# Designing a minibinder against a Lachnospiraceae cyclodeaminase/cyclohydrolase family protein

An aspartate sits in the middle of a largely helical site on this Lachnospiraceae cyclodeaminase/cyclohydrolase family protein, flanked by charged side chains and small nonpolar patches. Every structure here was modelled, and computation rather than experiment decided whether a change strengthened, weakened or maintained binding.

Target sequence: MKERYSMKQFLENLSSKEPVPGGGGASALIGAISCALCSMVANLTTGKKKYAQYQNRIDELLPILEQLRTDLLLDIQKDADAFYPLSQAYSLDKNTPDYDKIMEEALLTASNAPMKIVEDVSRLIPILEELEQIGSRLAVSDVAVAAAACSAALKGAVMNIYINTKSMKNRETAETMNKRAKELSKDGVKRCDKVYEKICAGMM

Starting binder, 83 residues: SAAVKLLLNPIQYFQMRIEAYRADIREAKAELARVEAEAKAKGATKELKRQIRSLKFEIRALQEAVQDVQGYIVRTRKLLAKQ

Here is the predicted structure of the unmutated complex.
Amino acid sequence: MKERYSMKQFLENLSSKEPVPGGGGASALIGAISCALCSMVANLTTGKKKYAQYQNRIDELLPILEQLRTDLLLDIQKDADAFYPLSQAYSLDKNTPDYDKIMEEALLTASNAPMKIVEDVSRLIPILEELEQIGSRLAVSDVAVAAAACSAALKGAVMNIYINTKSMKNRETAETMNKRAKELSKDGVKRCDKVYEKICAGMM
Amino acid sequence: SAAVKLLLNPIQYFQMRIEAYRADIREAKAELARVEAEAKAKGATKELKRQIRSLKFEIRALQEAVQDVQGYIVRTRKLLAKQ
């Protein structure tokens, strides 16, 4: 009941005109869902005789996934925190003294949160690939769902970087951030799609 | 000035966020203590061990969030000092 009410409140706020949560917070939540699905697959695999040869590895993955899910859930509020200076700076008159310095600092701060989300979600990629190979066959469809969610979270998070770096006057910083975001998301999306398509092919 | 206000407002917001995170840390530490006491009294079941681990991860993540926001305050104060 509390969890259902909290989810409803998050979605109501997300669907409103309030500045947060927004696409960054939504992307972190999608990443947390992907992570939770990975945990579910690992939990359905551990302690099973059929998968005994993978027991040590699955037991290593479980706390890693728990930590990552915790981090991604907190990334929702971290994104909101990091956006606050930019939300205030948008009301500045362009003739304000130090306008460029104030805006550039706000854009940098706002860009770091979705970069953290990209990095956190990217940690799921090798885990998805591994669970496709060693996870319970009864849960392989949930690996595909997790892969689709991971891909969506990467795409969403990098968009929240690009919207801010597009406005930066410091093009060296913007290009450095864009390069990292692009490298992580392009590799990650490709690998998530490969996992998804392999599972699809096995079911069709 | 408007510029000074726009730098002071984030500092005040961030101070409020730190206090909110610290309140969450205190709550998580209290719950951790309760679950640890239950595990000591009844034996640490798999579920109790999972709850303890989850609470420790949460406390660490919240402590990291405090550090992040403290960093934002430092950077904002450096910009304010240049006014």

The binder's helix 1 met that aspartate, target D81, through R17 and Y21, while its helix 2 stretched from target P63 to T109. Each variant was made from the best design so far, the parent, and compared with it.

## F14→Y, F57→R and Y72→F

These substitutions together gave a large predicted loss. Binder residue 14 stayed on target P85, and residue 72 kept T109 while trading A82 for D81. Binder F57 had covered target P63, E66, Q67 and T70. Arginine retained only Q67 and formed a salt bridge with D71, but lay near the target's positively charged R123. No substitution could be blamed individually.

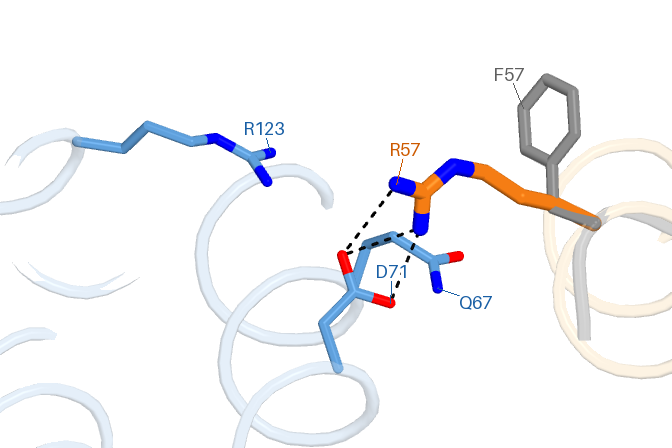
F57→R near target Q67, D71 and R123, with the old side chain gray, the new one orange and target residues blue. Each close-up shows one of several predicted models, with close polar atoms joined by dashes; the text follows the consensus of the predictions, so the two can differ.

## R17→L

R17→L was predicted to be severely damaging. Arginine had lain against target Q77 and D81, forming a salt bridge with the latter. Leucine still touched D81 but could not pair with its charge. The binder shifted, and its F14 and Y21 lost packing, suggesting that the salt bridge helped hold helix 1 in place.

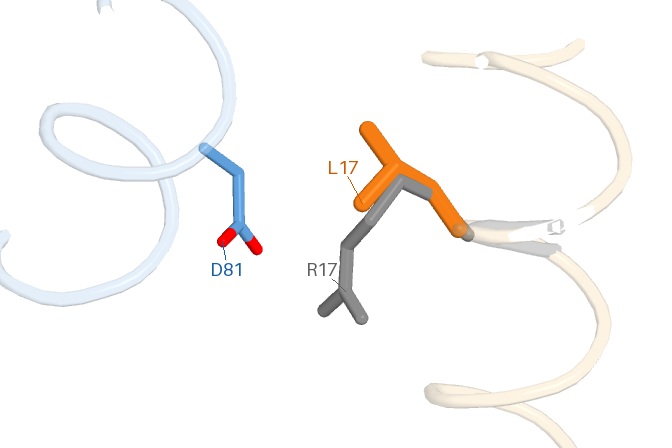
R17→L beside target D81.

## R50→K, F57→L and R60→K

This variant came out far behind in the prediction, with no reliable placement on the target. The arginines had only grazed target E66 and Q67, so losing the broadly packed F57 ring was the likeliest cause, though not an isolated one.

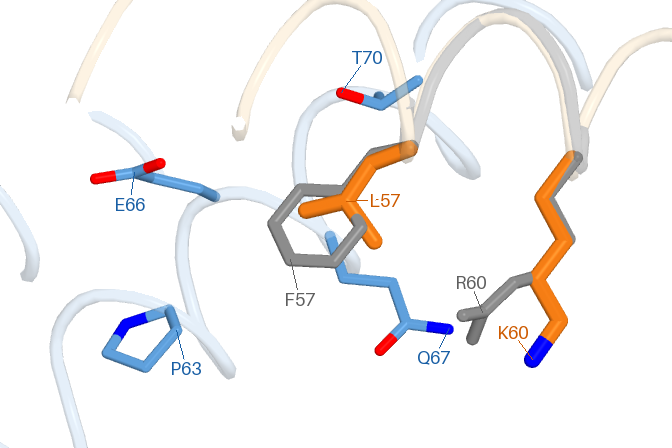
F57→L and R60→K overlaid on the parent complex near target P63, E66, Q67 and T70.

## A61→E and Y72→I

The pair was expected to make a much weaker binder, and no convincing complex emerged. Binder A61 had lightly touched target T70, D71, L74 and K78, where glutamate might be crowded or repelled by D71. Isoleucine also removed the ring resting on target A82 and T109. Either substitution could have been responsible.

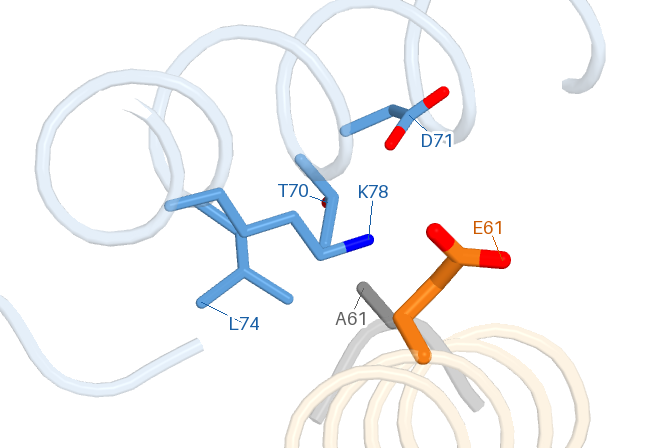
A61→E among target T70, D71, L74 and K78.

## F57→L

On its own, F57→L produced a large predicted loss. Leucine kept target Q67 but gave up P63, E66 and T70, and the binder moved, separating its R53 from target P63 and E66. Hydrophobicity alone seemed insufficient here: a flat ring probably covered this helical surface better than a branched chain.

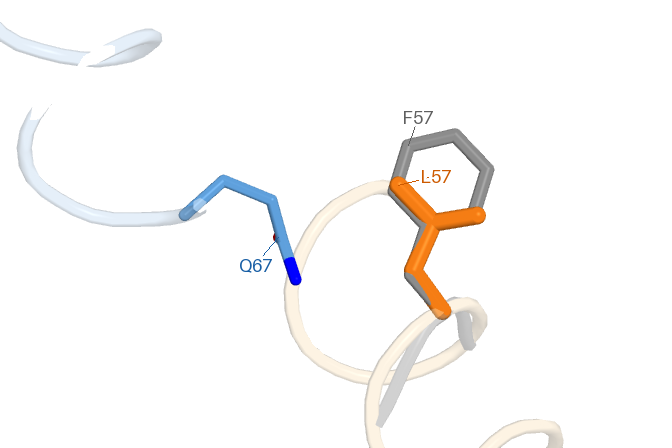
F57→L beside target Q67.

## R17→K and R50→H

These substitutions were predicted to be damaging. The binder adopted a different orientation, in which K17 left target Q77 and D81 for Q67 and a salt bridge with D71, close to the target's own K116. Binder H50 made no lasting contact. Lysine may have lacked the reach and forked hydrogen bonding of arginine, although its effect was not tested separately.

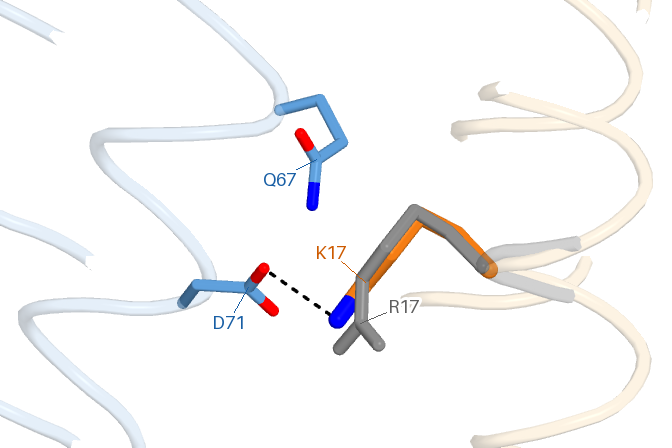
R17→K near target Q67 and D71.

## F57→Y, V69→L and R75→K

This combination came out ahead in the prediction and became the parent. Binder Y57 kept target Q67 and T70, left P63 and E66, and both packed against and hydrogen-bonded to D71. Binder L69 only brushed target D81, as valine had, while K75 gave up arginine's salt bridge with target E105. Elsewhere, binder N9 and Y13 gained hydrogen bonds to target Q88 and D81, respectively. The new hydroxyl was a plausible contributor, but the credit belonged to the set.

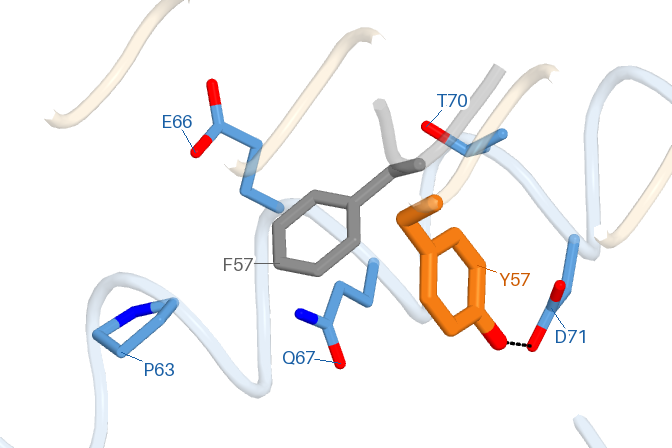
F57→Y among target P63, E66, Q67, T70 and D71.

## F14→W, Y57→R and K75→F

A large predicted loss followed these substitutions, and the binder could not be placed with confidence. They put a bulkier ring where F14 had met target P85, removed the tyrosine bonded to target D71, and replaced a lysine near target E105 with a nonpolar ring. Their effects could not be separated.

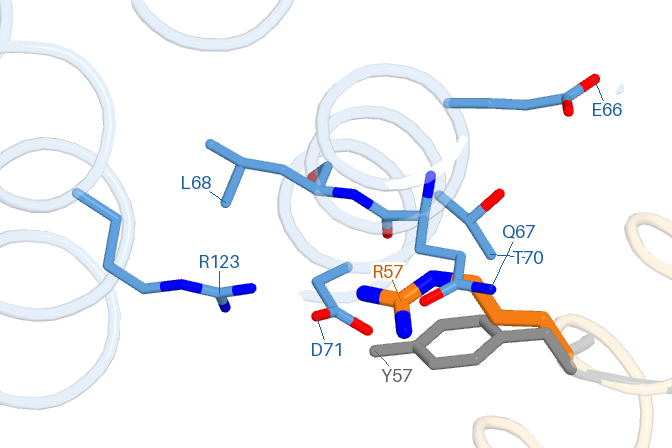
Y57→R overlaid on the parent complex near target E66, Q67, T70, D71 and R123.

## F14→Y

F14→Y alone was predicted to be tolerated, and the parent was retained. Tyrosine preserved the packing on target P85 and added contact with D81, including a backbone hydrogen bond. That bond may only have repaid the cost of taking the hydroxyl out of water.

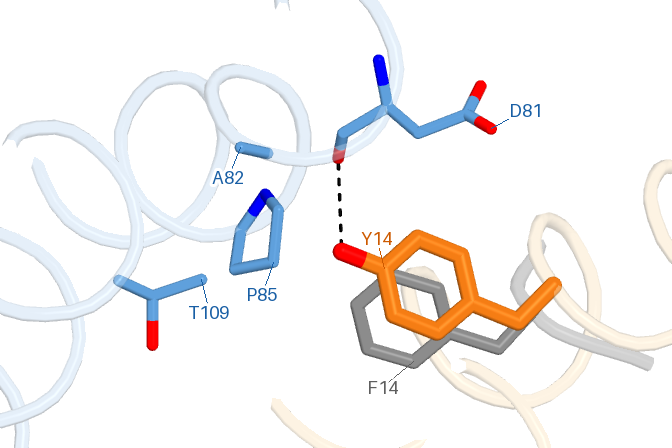
F14→Y near target D81, A82, P85 and T109.

## R17→S and Y57→W

This variant was expected to be a weaker binder. Tryptophan maintained the contacts with target Q67, T70 and D71 and added a hydrogen bond to the Q67 backbone. Serine hydrogen-bonded to target D81 but lost the salt bridge and the packing on Q77. The contacts pointed toward serine as the cost, leaving tryptophan's own effect unresolved.

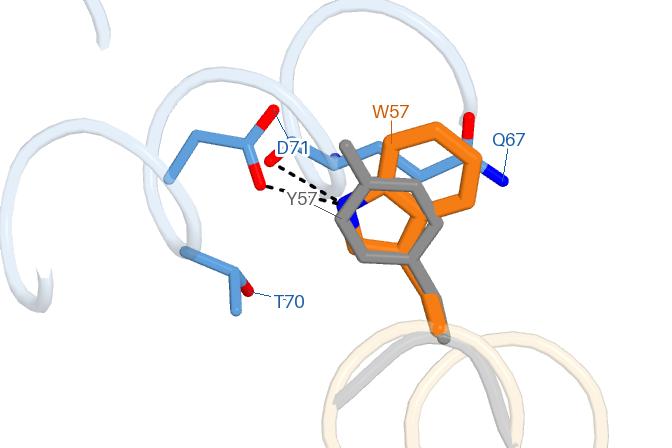
Y57→W beside target Q67, T70 and D71.

## Q12→R and M16→E

The pair gave a predicted gain and was carried forward. Neither position touched the target consistently before or after, so direct contacts did not explain it. Opposite charges one turn apart can stabilize a helix, which may have happened here. Elsewhere, binder L69 settled against target D81, and binder Q83 hydrogen-bonded to the backbone of target P97.

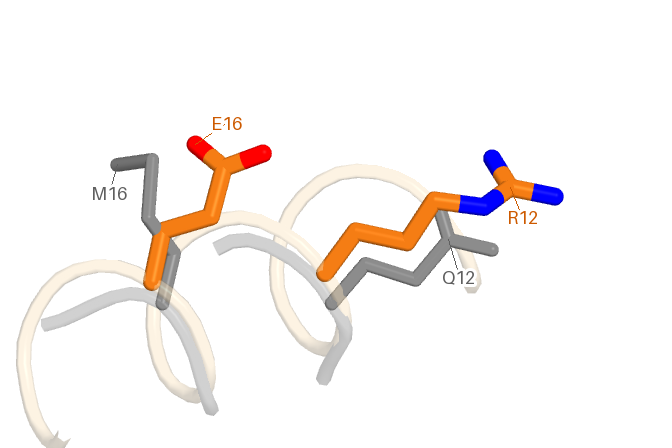
Q12→R and M16→E, with no target residue close enough to be drawn.

## N9→R

N9→R left predicted binding essentially unchanged and was not kept. Arginine touched and hydrogen-bonded to target Q88 just as asparagine had, while binder P10 lost that contact. A neutral glutamine presumably offered little reward for the added charge.

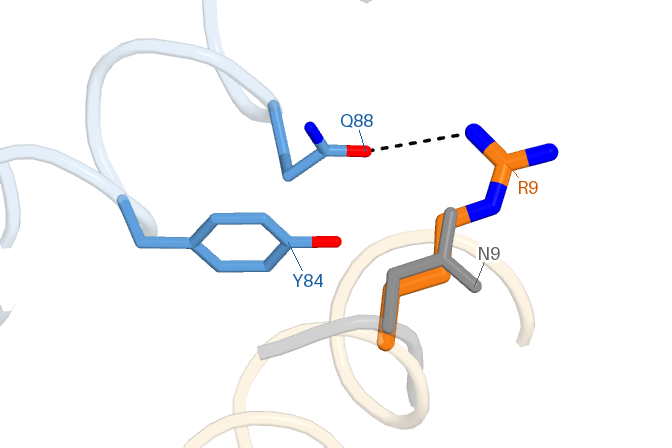
N9→R near target Y84 and Q88.

## R53→K

This substitution was also predicted to be tolerated, without displacing the parent. Arginine had rested on target P63, whereas lysine only skimmed P63 and Q67. Binder K46 gained a salt bridge with target D59, perhaps offsetting the looser fit.

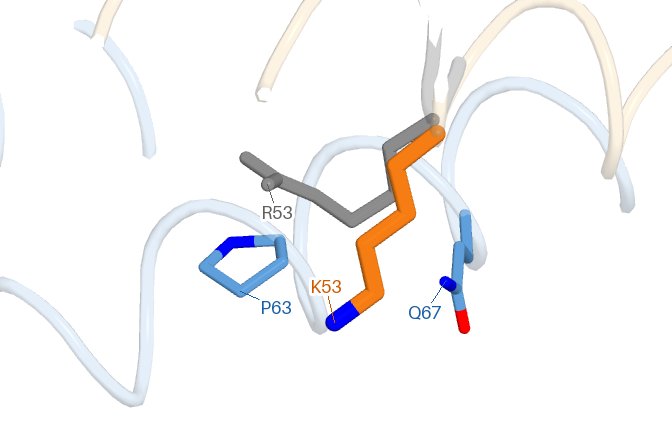
R53→K near target P63 and Q67.

## Y57→R

Y57→R alone came out far behind in the prediction. Arginine kept target Q67, reached P63 and formed a salt bridge with E66, but abandoned T70 and D71. Binder L6, N9 and P10 also lost contacts at the other end of the site. As with leucine, the result suggested that position 57 needed a ring over target T70, for which a salt bridge was no replacement.

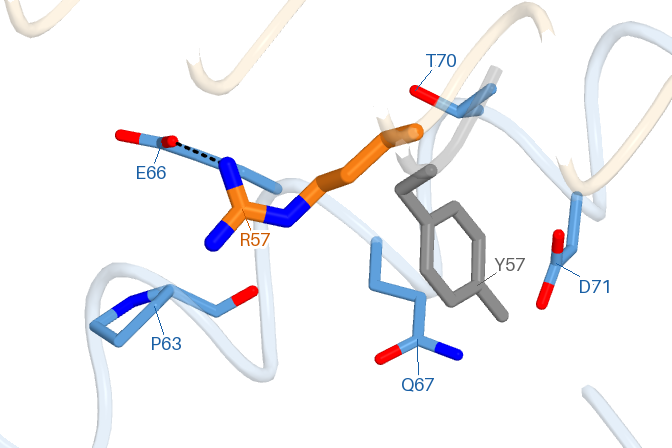
Y57→R among target P63, E66, Q67, T70 and D71.

## Y21→D, R53→M and K82→L

Together these were predicted to be highly damaging. Binder Y21 had packed against target L74, Q77 and D81 and hydrogen-bonded to D81, whereas aspartate held no contact. Binder M53 stayed on target P63, and L82 replaced a like-charge approach to target K101 with packing on T96. The binder shifted, loosening its N-terminal contacts. Exchanging a ring for a negative charge near target D81 was the leading suspect, though unproven.

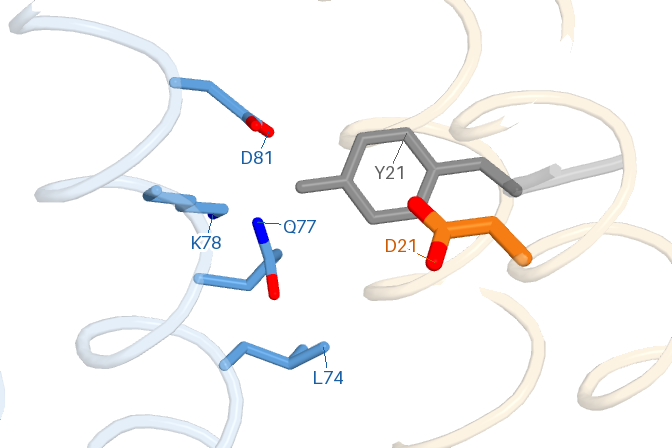
Y21→D near target L74, Q77, K78 and D81.

## P10→I

P10→I was predicted to be advantageous and was kept. Isoleucine retained target Y84 and P85 but released Q88, as did binder N9. On helix 2, binder L62, D68 and K75 engaged target L74, K78 and E105, respectively. Isoleucine probably suited the nonpolar tyrosine and proline rings, and replacing proline may also have steadied helix 1.

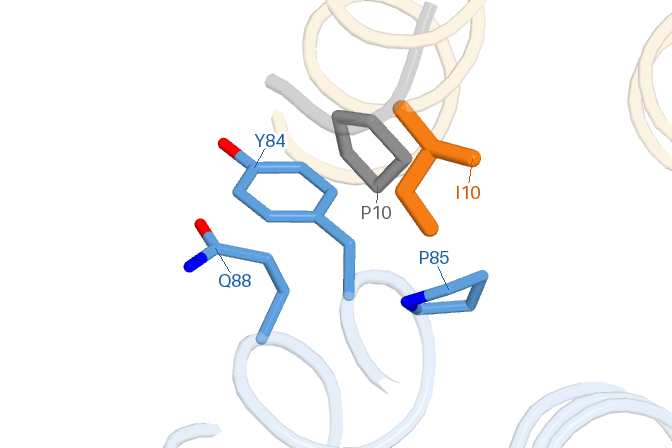
P10→I near target Y84, P85 and Q88.

## The resulting design

The best design carried P10→I, Q12→R, M16→E, F57→Y, V69→L and R75→K. It was expected to be a much stronger binder than the starting design, and its interface was modelled with confidence.

Final sequence: SAAVKLLLNIIRYFQERIEAYRADIREAKAELARVEAEAKAKGATKELKRQIRSLKYEIRALQEAVQDLQGYIVKTRKLLAKQ

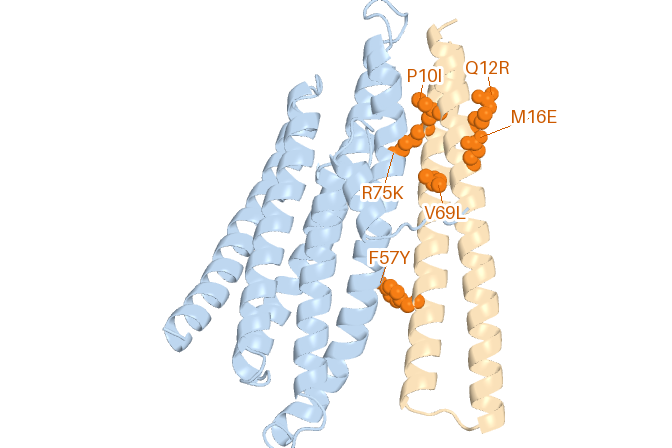
The whole final complex, with the target pale blue, the binder pale orange and side chains that differ from the start as orange spheres.

## What this target wants from a binder

The predictions favored surrounding target D81 with arginine at binder position 17 and hydrogen-bonding tyrosines at 13 and 21, although 13 was never varied and 21 never alone. They also favored an aromatic ring at binder position 57 over target Q67 and T70, with tyrosine reaching D71.

Against target Y84 and P85, the models preferred isoleucine to proline at binder position 10 and accepted phenylalanine or tyrosine at 14. Binder L6, Y72 and L79 supplied further packing, while positions 9 and 53 tolerated the polar replacements tried.

The clearest things to avoid, by prediction, were leucine at binder position 17 and leucine or arginine at 57. Lysine or serine at 17 and acidic side chains at 21 or 61 also looked unfavorable, though only in combination with other substitutions.